User: The target is a HicB-like antitoxin domain-containing protein from Acidobacteriota.

Target sequence: MKSVRKNRNGRVRKPEVPVTIGKYTFNVIITPNDPDGYLVTCPALPGLVTQGDTLEEAREMAADALACHLESMIEDGLPIPDDLTFITPVSVKVA

Starting antibody Fv: VH: EVQLQQSGPELEKPGASVKISCKASGYTFTNKNMNWVKQSNGKSLEWIGNIFPRRGKTSYNQKFKGRATLTVDKSSSTAYMQLKSLTSEDSAVYYCARSDGSGGALDYWGQGTTLTVSS VL: DIQMTQSPASLSASVGETVTITCRASKNIAKALAWYQQKQGKSPQLLVYNADKLAEGVPSRFSGSGSGTQFSLKINSLQPEDFGSYYCQHSIGGRATFGGGTKLEIK

Folding the sequences together gives this model.
């Protein structure tokens, strides 16, 4: 088996210099949970799941979870995906 | 190869404090969360808390808040858990365990450190 | 706070049988659920993450399923090395709560 890490799993080896600092924006979905609290998910990052007791806490937890998740991806040499999620209301009339 | 090497067994008296270490190797220590888990009677698993070494951010199980303190030494890639005001209920095996990113699954575990608290 | 209810607490089965262990969350956790195996005297080892994804090196006879509040770990064609304890864990929001565990014993 070859020991070339780049070819084995497609990862690019992270450079030895400090991690890249950047601003990233992702859409999160915050929904009320039952019996209480708010569940946070991220369509572009399916492994990212968090929560808050209030909507404001849920936003704060989302920001923290995103930062931690993206830093881990950068360490692993994974490309940061573009968030291609569109969120739009759609109104319909039902017969 | 990711390895988490914990410090050896501890014997303490009630009311004392203990500090358990977990030395990490095989990955970039500052980019993954380090978690601590208590196992009582060889069965029950309880999450104590975690720390993200890059920013030093900690989260604690409410049961342990105020008694457990999680720290890191980035230069030695070592995580520490200090537990104070020990009682016999603290006798257990303690694990460090790594998680990806936002505190997900615990993908690598230390060998465990046995703590015995007896008068 | 999110509680995890795991069942059964113990289970006896023979080599070659198929078993299922279940875990219920007190709140919706989407797919933020992991499964661990712990053999006697050893540290837990990750089997499944994100509810249905096998960790590296885990045999395909293991499978996880579920989303929301109901989750299952299925072990097809039990092998002698599969006996031990199994735990579910939610990993939502930088916190973790474990289920009570299932001891899988040889019949």
């Amino acid at each position: 088996m070859k020991s070339v890490r780049k070819n084995r799993n497609g990862r690019v080896r992270k450079p030895e210099v400090p991690v890249t600092i950047g601003k990233y924006t992702f859409n999160v979905i915050i929904t009320p949970n039952d019996p209480d609290g708010y569940l946070v998910t991220c369509p572009a990052l399916p492994g990212l799941v968090t929560q808050g007791d209030t909507l404001e806490e849920a936003r704060e937890m989302a920001a923290d979870a995103l930062a931690c998740h993206l830093e881990s991806m950068i360490e692993d040499g994974l490309p940061i995906p573009d968030d291609l999620t569109f969120i739009t209301p759609v109104s319909v009339k039902v017969a | 190869e990711v390895q988490l090497q914990q410090s050896g067994p501890e014997l303490e008296k009630p009311g004392a404090s203990v500090k358990i270490s977990c030395k990490a190797s095989g990955y970039t220590f500052t980019n993954k969360n380090m978690n601590w888990v208590k196992q009582s009677n060889g069965k029950s698993l309880e999450w104590i808390g975690n720390i993200f070494p890059r920013r030093g951010k900690t989260s604690y199980n409410q049961k342990f808040k105020g008694r457990a303190t999680l720290t890191v030494d980035k230069s030695s890639s070592t995580a520490y858990m200090q537990l104070k005001s020990l009682t016999s209920e603290d006798s257990a095996v303690y694990y460090c365990a790594r998680s990806d990113g936002s505190g997900g699954a615990l993908d690598y575990w230390g060998q465990g450190t046995t703590l015995t608290v007896s008068s | 706070d999110i509680q995890m209810t795991q069942s059964p607490a113990s289970l006896s089965a023979s080599v070659g049988e198929t078993v299922t262990i279940t875990c219920r969350a007190s709140k919706n956790i989407a797919k933020a659920l992991a499964w661990y195996q712990q053999k006697q005297g050893k540290s837990p080892q990750l089997l499944v993450y994100n509810a249905d994804k096998l960790a590296e090196g885990v045999p395909s006879r293991f499978s996880g399923s579920g989303s929301g509040t109901q989750f299952s770990l299925k072990i097809n064609s039990l092998q002698p090395e599969d006996f031990g304890s199994y735990y579910c864990q939610h990993s939502i929001g930088g916190r973790a709560t474990f289920g009570g565990g299932t001891k899988l014993e040889i019949k």

Model: All structures and binding effects here come from computation, not measurement.

User: Numbering each chain sequentially, with H: for heavy, L: for light and no prefix for the target, what does H:Y27F/L:A30G do?

Model: The modelled interface deteriorates, so the starting Fv remains the working design. Neither aromatic at H:27 holds a target contact. In CDR-L1, L:A30 rests against V49, whereas glycine only grazes L39, so the lost methyl group may be the cost.

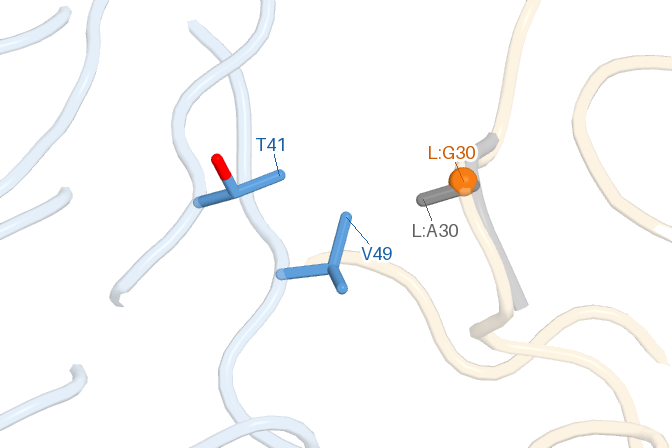
L:A30G beside T41 and V49, with the old side chain gray, the new orange and target residues blue. Only one of the repeated predictions is pictured each time, with dashes for its possible hydrogen bonds; some don't hold up in repeat predictions, and the text doesn't count them.

User: What about H:F52Y/L:I29Y?

Model: It ties by the score and is not kept. H:Y52 packs against C68 and hydrogen-bonds to E71, both of which phenylalanine only brushes. L:Y29 reaches Q51, but neighboring light-chain contacts with L39 and V49 disappear, including a backbone hydrogen bond. Gains and losses may cancel.

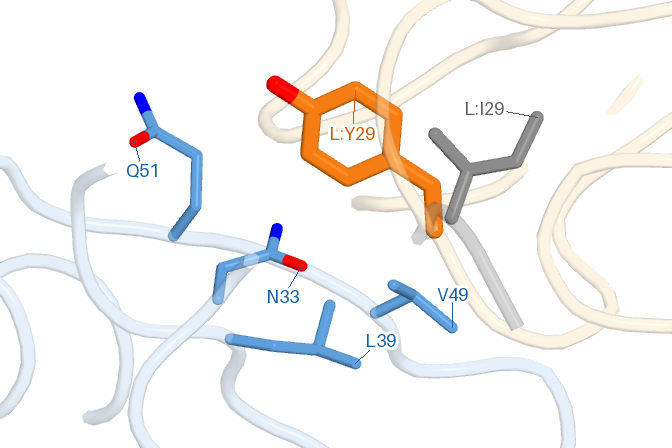
L:I29Y among N33, L39, V49 and Q51.

User: And H:T28S/L:G93A?

Model: Predicted binding holds level, and the working design stands. H:28 only skims E75 either way. In CDR-L3, alanine loses the backbone hydrogen bond between L:G93 and V49, perhaps offset by new heavy-chain packing against S72 and C68.

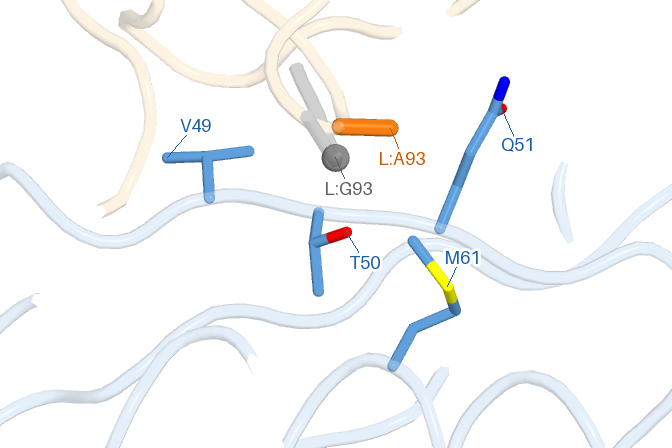
L:G93A with V49, T50, Q51 and M61.

User: How does H:R54Y/L:A32L fare?

Model: This variant is predicted to impair binding severely. Beforehand, H:R54 lies against V19 and L:A32 against V49. Afterward, the antibody cannot be placed reliably, so there are no new contacts to explain the drop or single out either mutation.

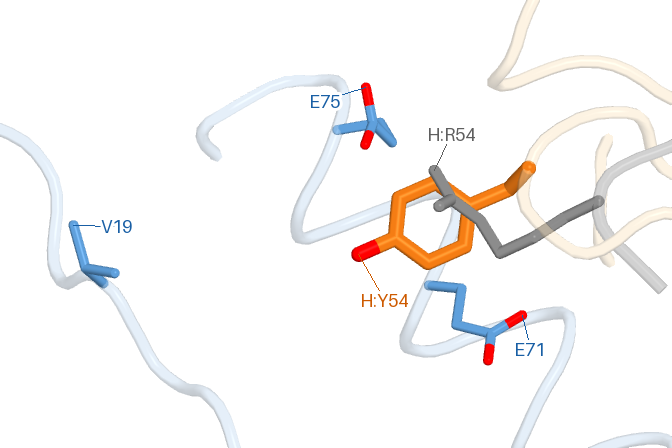
H:R54Y with V19, E71 and E75.

User: What happens with H:T28I/L:G93M?

Model: The modelled interface is about as good as before, and neither mutation is retained. H:I28 engages E75 through packing and a backbone hydrogen bond. L:M93 preserves the bond to V49, adds one to T50 and reaches A65 and C68. However, the salt bridge from H:R55 to E71 goes, as does CDR-L1 packing against L39 and V49, which may erase the benefit.

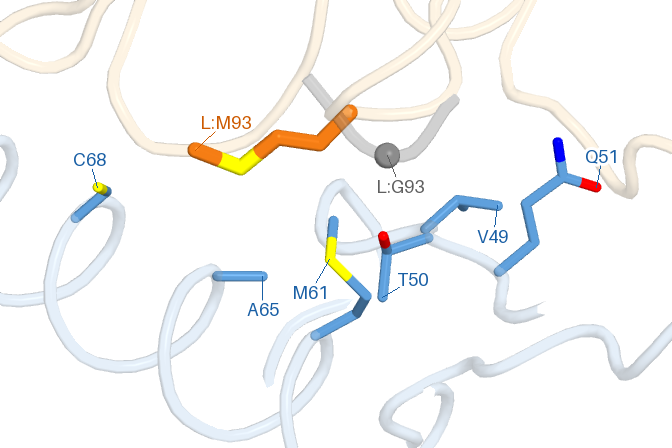
L:G93M amid V49, T50, A65 and C68.

User: And H:T28S/L:A32R?

Model: It is inferior by the score. H:S28 gains a hydrogen bond to E75, and L:R32 bonds to the G47 backbone while still touching V49. Yet L:N28 leaves L39, and L:G93 trades its V49 bond for one to T50. The long arginine may shift the light chain from where alanine lets it sit.

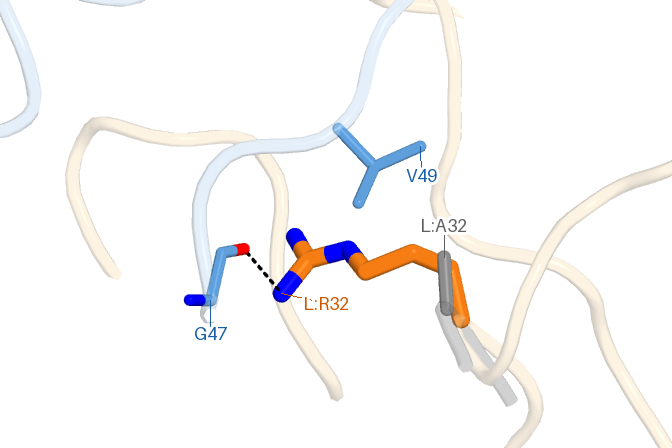
L:A32R next to G47 and V49.

User: What does L:N28L do alone?

Model: Predicted binding hardly moves, so asparagine stays. The hydrogen bond to N33 survives, as it uses the antibody's backbone. Packing against L39 is lost, suggesting that this contact matters little by itself.

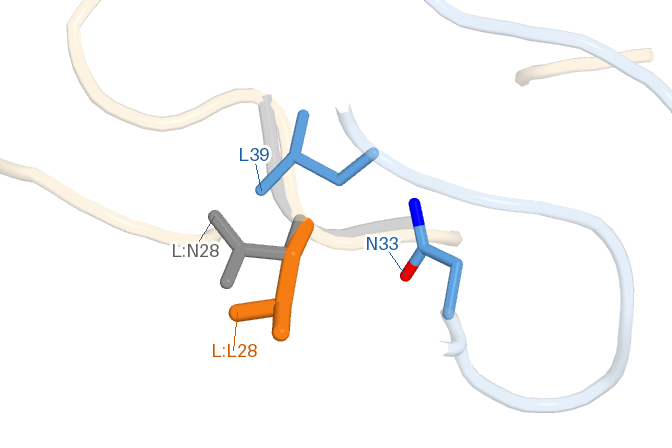
L:N28L alongside N33 and L39.

User: How about H:Y27I/H:G101D?

Model: By the score it is a draw, leaving the working design unchanged. H:27 still has no lasting target contact. In CDR-H3, aspartate turns glycine's glancing contact with S72 into a hydrogen bond, but sits near the equally negative D76, where repulsion may cancel the gain.

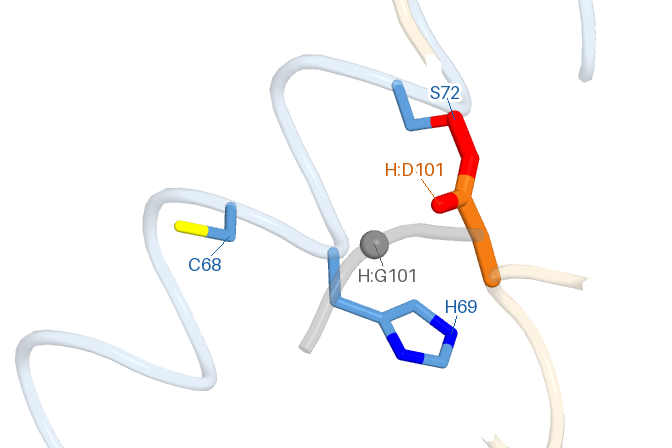
H:G101D near C68, H69 and S72.

User: What comes of H:R54G/L:S91Y?

Model: The pair is predicted to impair binding. Glycine gives up the contact between H:R54 and V19, tyrosine at L:91 brushes V49 just as serine does, and L:N28 slips off L39. Removing a positive charge near the target's acidic helix plausibly contributes.

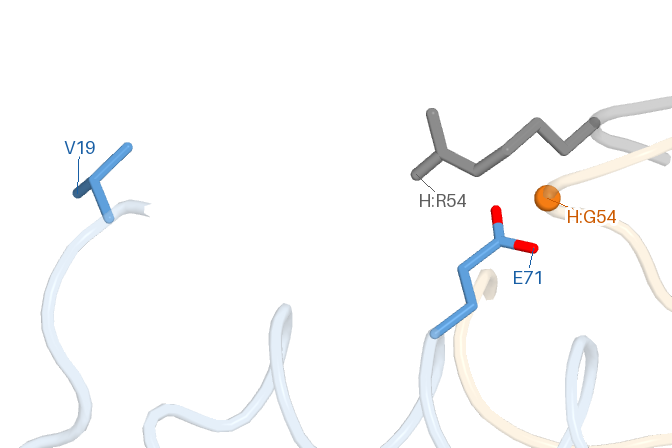
H:R54G with V19 and E71.

User: And H:N31D/H:S102L?

Model: Here the modelled interface deteriorates. Neutral H:N31 rests against E75, while aspartate puts a negative charge beside it, probably causing repulsion. Leucine at H:102 only skims A65, whereas serine also lightly touches G47, C68 and H69, so either mutation could be responsible.

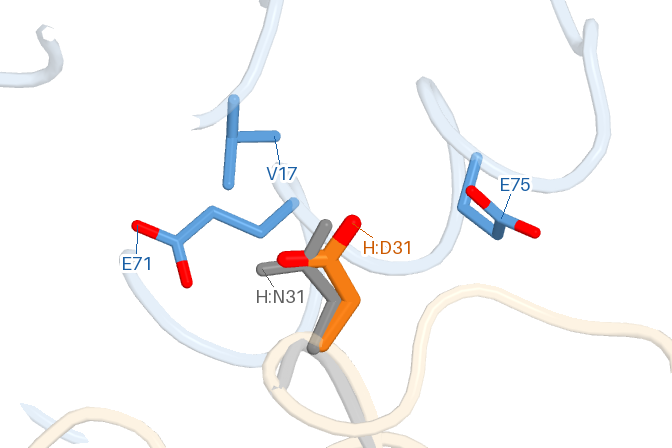
H:N31D with V17, E71 and E75, the old binder overlaid on the new pose.

User: What about H:R54I/L:I29K?

Model: That variant is far inferior by the score. It replaces the arginine lying against V19 and puts a charge where L:I29 grazes hydrophobic L39 and V49. Both could be unfavorable, but no dependable arrangement of the complex emerges to show why.

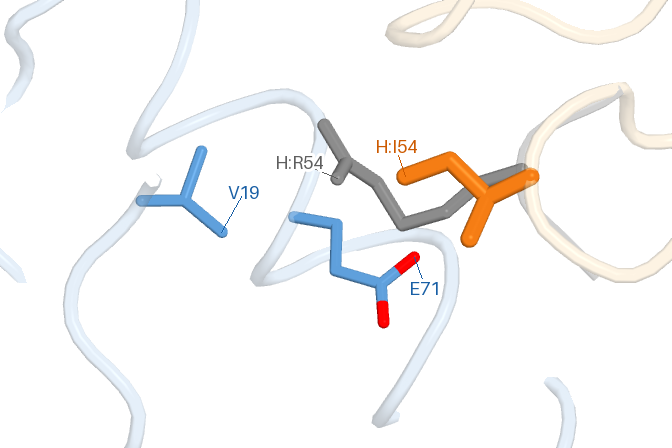
H:R54I with V19 and E71, the variant overlaid on the earlier design's pose.

User: What does L:I92V do?

Model: The modelled interface improves, and this becomes the working design. Valine sits against the target strand at V49, T50 and Q51 just as isoleucine does, so the contacts do not explain the gain. A branched side chain one carbon shorter may simply fit more easily.

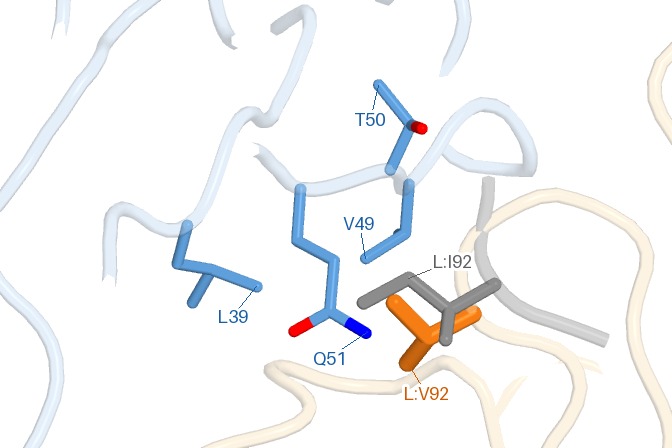
L:I92V with L39, V49, T50 and Q51.

User: On that background, how does H:T28K/H:F52Y fare?

Model: It is predicted to improve binding, and both mutations carry forward. Where H:T28 only brushes D76, lysine lies along E75 and hydrogen-bonds to its backbone. H:Y52 keeps the ring's packing against C68 and adds a hydrogen bond to E71. Both offer donors to an acidic surface, though their contributions cannot be separated. The earlier tie involving H:F52Y may reflect its partner, L:I29Y.

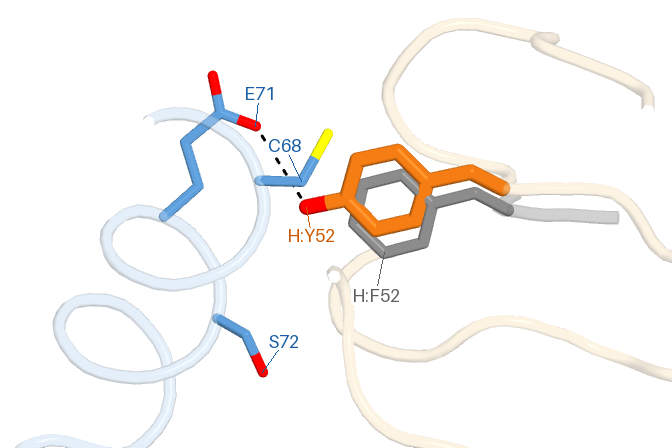
H:F52Y beside C68, E71 and S72.

User: And H:Y52L/L:A32E?

Model: The result is inferior by the score and is set aside. Leucine loses both the C68 packing and the E71 bond, and H:K28 lets go of E75. L:E32 still meets V49, but places a charge against a hydrophobic side chain. Meanwhile, H:D100 approaches the like-charged D76. New packing elsewhere against E75 and Q51 apparently cannot compensate.

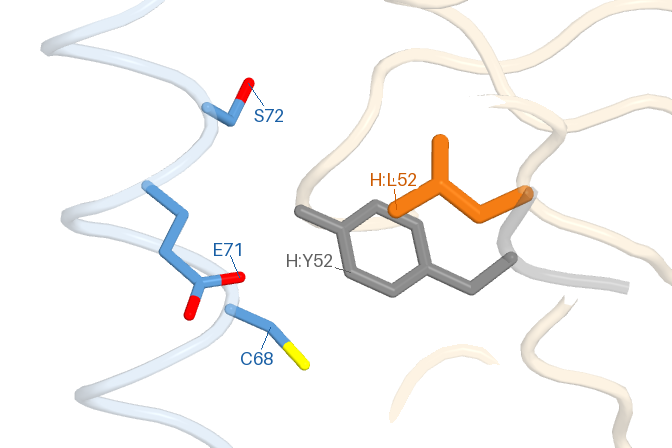
H:Y52L with C68, E71 and S72.

User: What happens with H:N31S/L:Y49H?

Model: This variant is superior by the score and becomes the working design. Serine retains asparagine's backbone bond to S72 and packing against E75, but drops a hydrogen bond to D76, while neighboring H:T30 gains one to E75. The smaller residue may let CDR-H1 settle better. Framework position L:49 has no persistent target contact before or after, though an indirect effect remains possible.

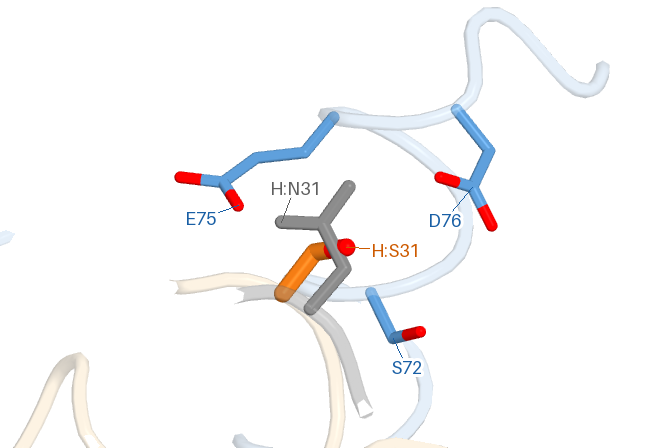
H:N31S near S72, E75 and D76.

User: Which design is best overall?

Model: The one carrying H:T28K/H:N31S/H:F52Y/L:Y49H/L:I92V, which is far superior to the start by the score and has a confidently predicted interface.

Its sequence: VH: EVQLQQSGPELEKPGASVKISCKASGYKFTSKNMNWVKQSNGKSLEWIGNIYPRRGKTSYNQKFKGRATLTVDKSSSTAYMQLKSLTSEDSAVYYCARSDGSGGALDYWGQGTTLTVSS VL: DIQMTQSPASLSASVGETVTITCRASKNIAKALAWYQQKQGKSPQLLVHNADKLAEGVPSRFSGSGSGTQFSLKINSLQPEDFGSYYCQHSVGGRATFGGGTKLEIK

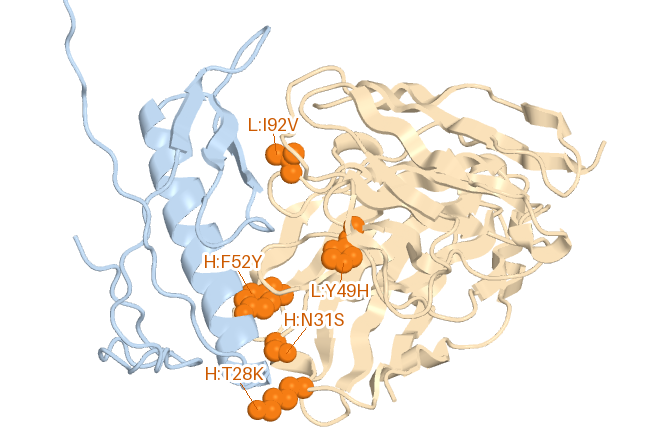
The whole final complex, with the target pale blue, the binder pale orange and side chains differing from the start as orange spheres.

User: So what does this target want from a binder?

Model: The predictions favor positive charges and hydrogen-bond donors along its acidic helix. H:K32, H:R54, H:R55 and H:K57 form salt bridges across D64, E71, E75 and D76, while H:K28, H:T30 and H:S31 gather around E75. H:Y52 supplies a ring for C68 and a hydroxyl for E71, and the small, polar H:S102 bonds to H69. On a target loop, D36 pairs with L:K27.

Around V49, they favor compact nonpolar residues, namely L:A30, L:A32 and L:V92, with L:G93 bonding backbone to backbone. They disfavor replacing H:R54, losing the ring at H:52, an acid at H:31, glycine at L:30, and bulky or charged residues at L:32, although each of these cautions rests on paired mutations.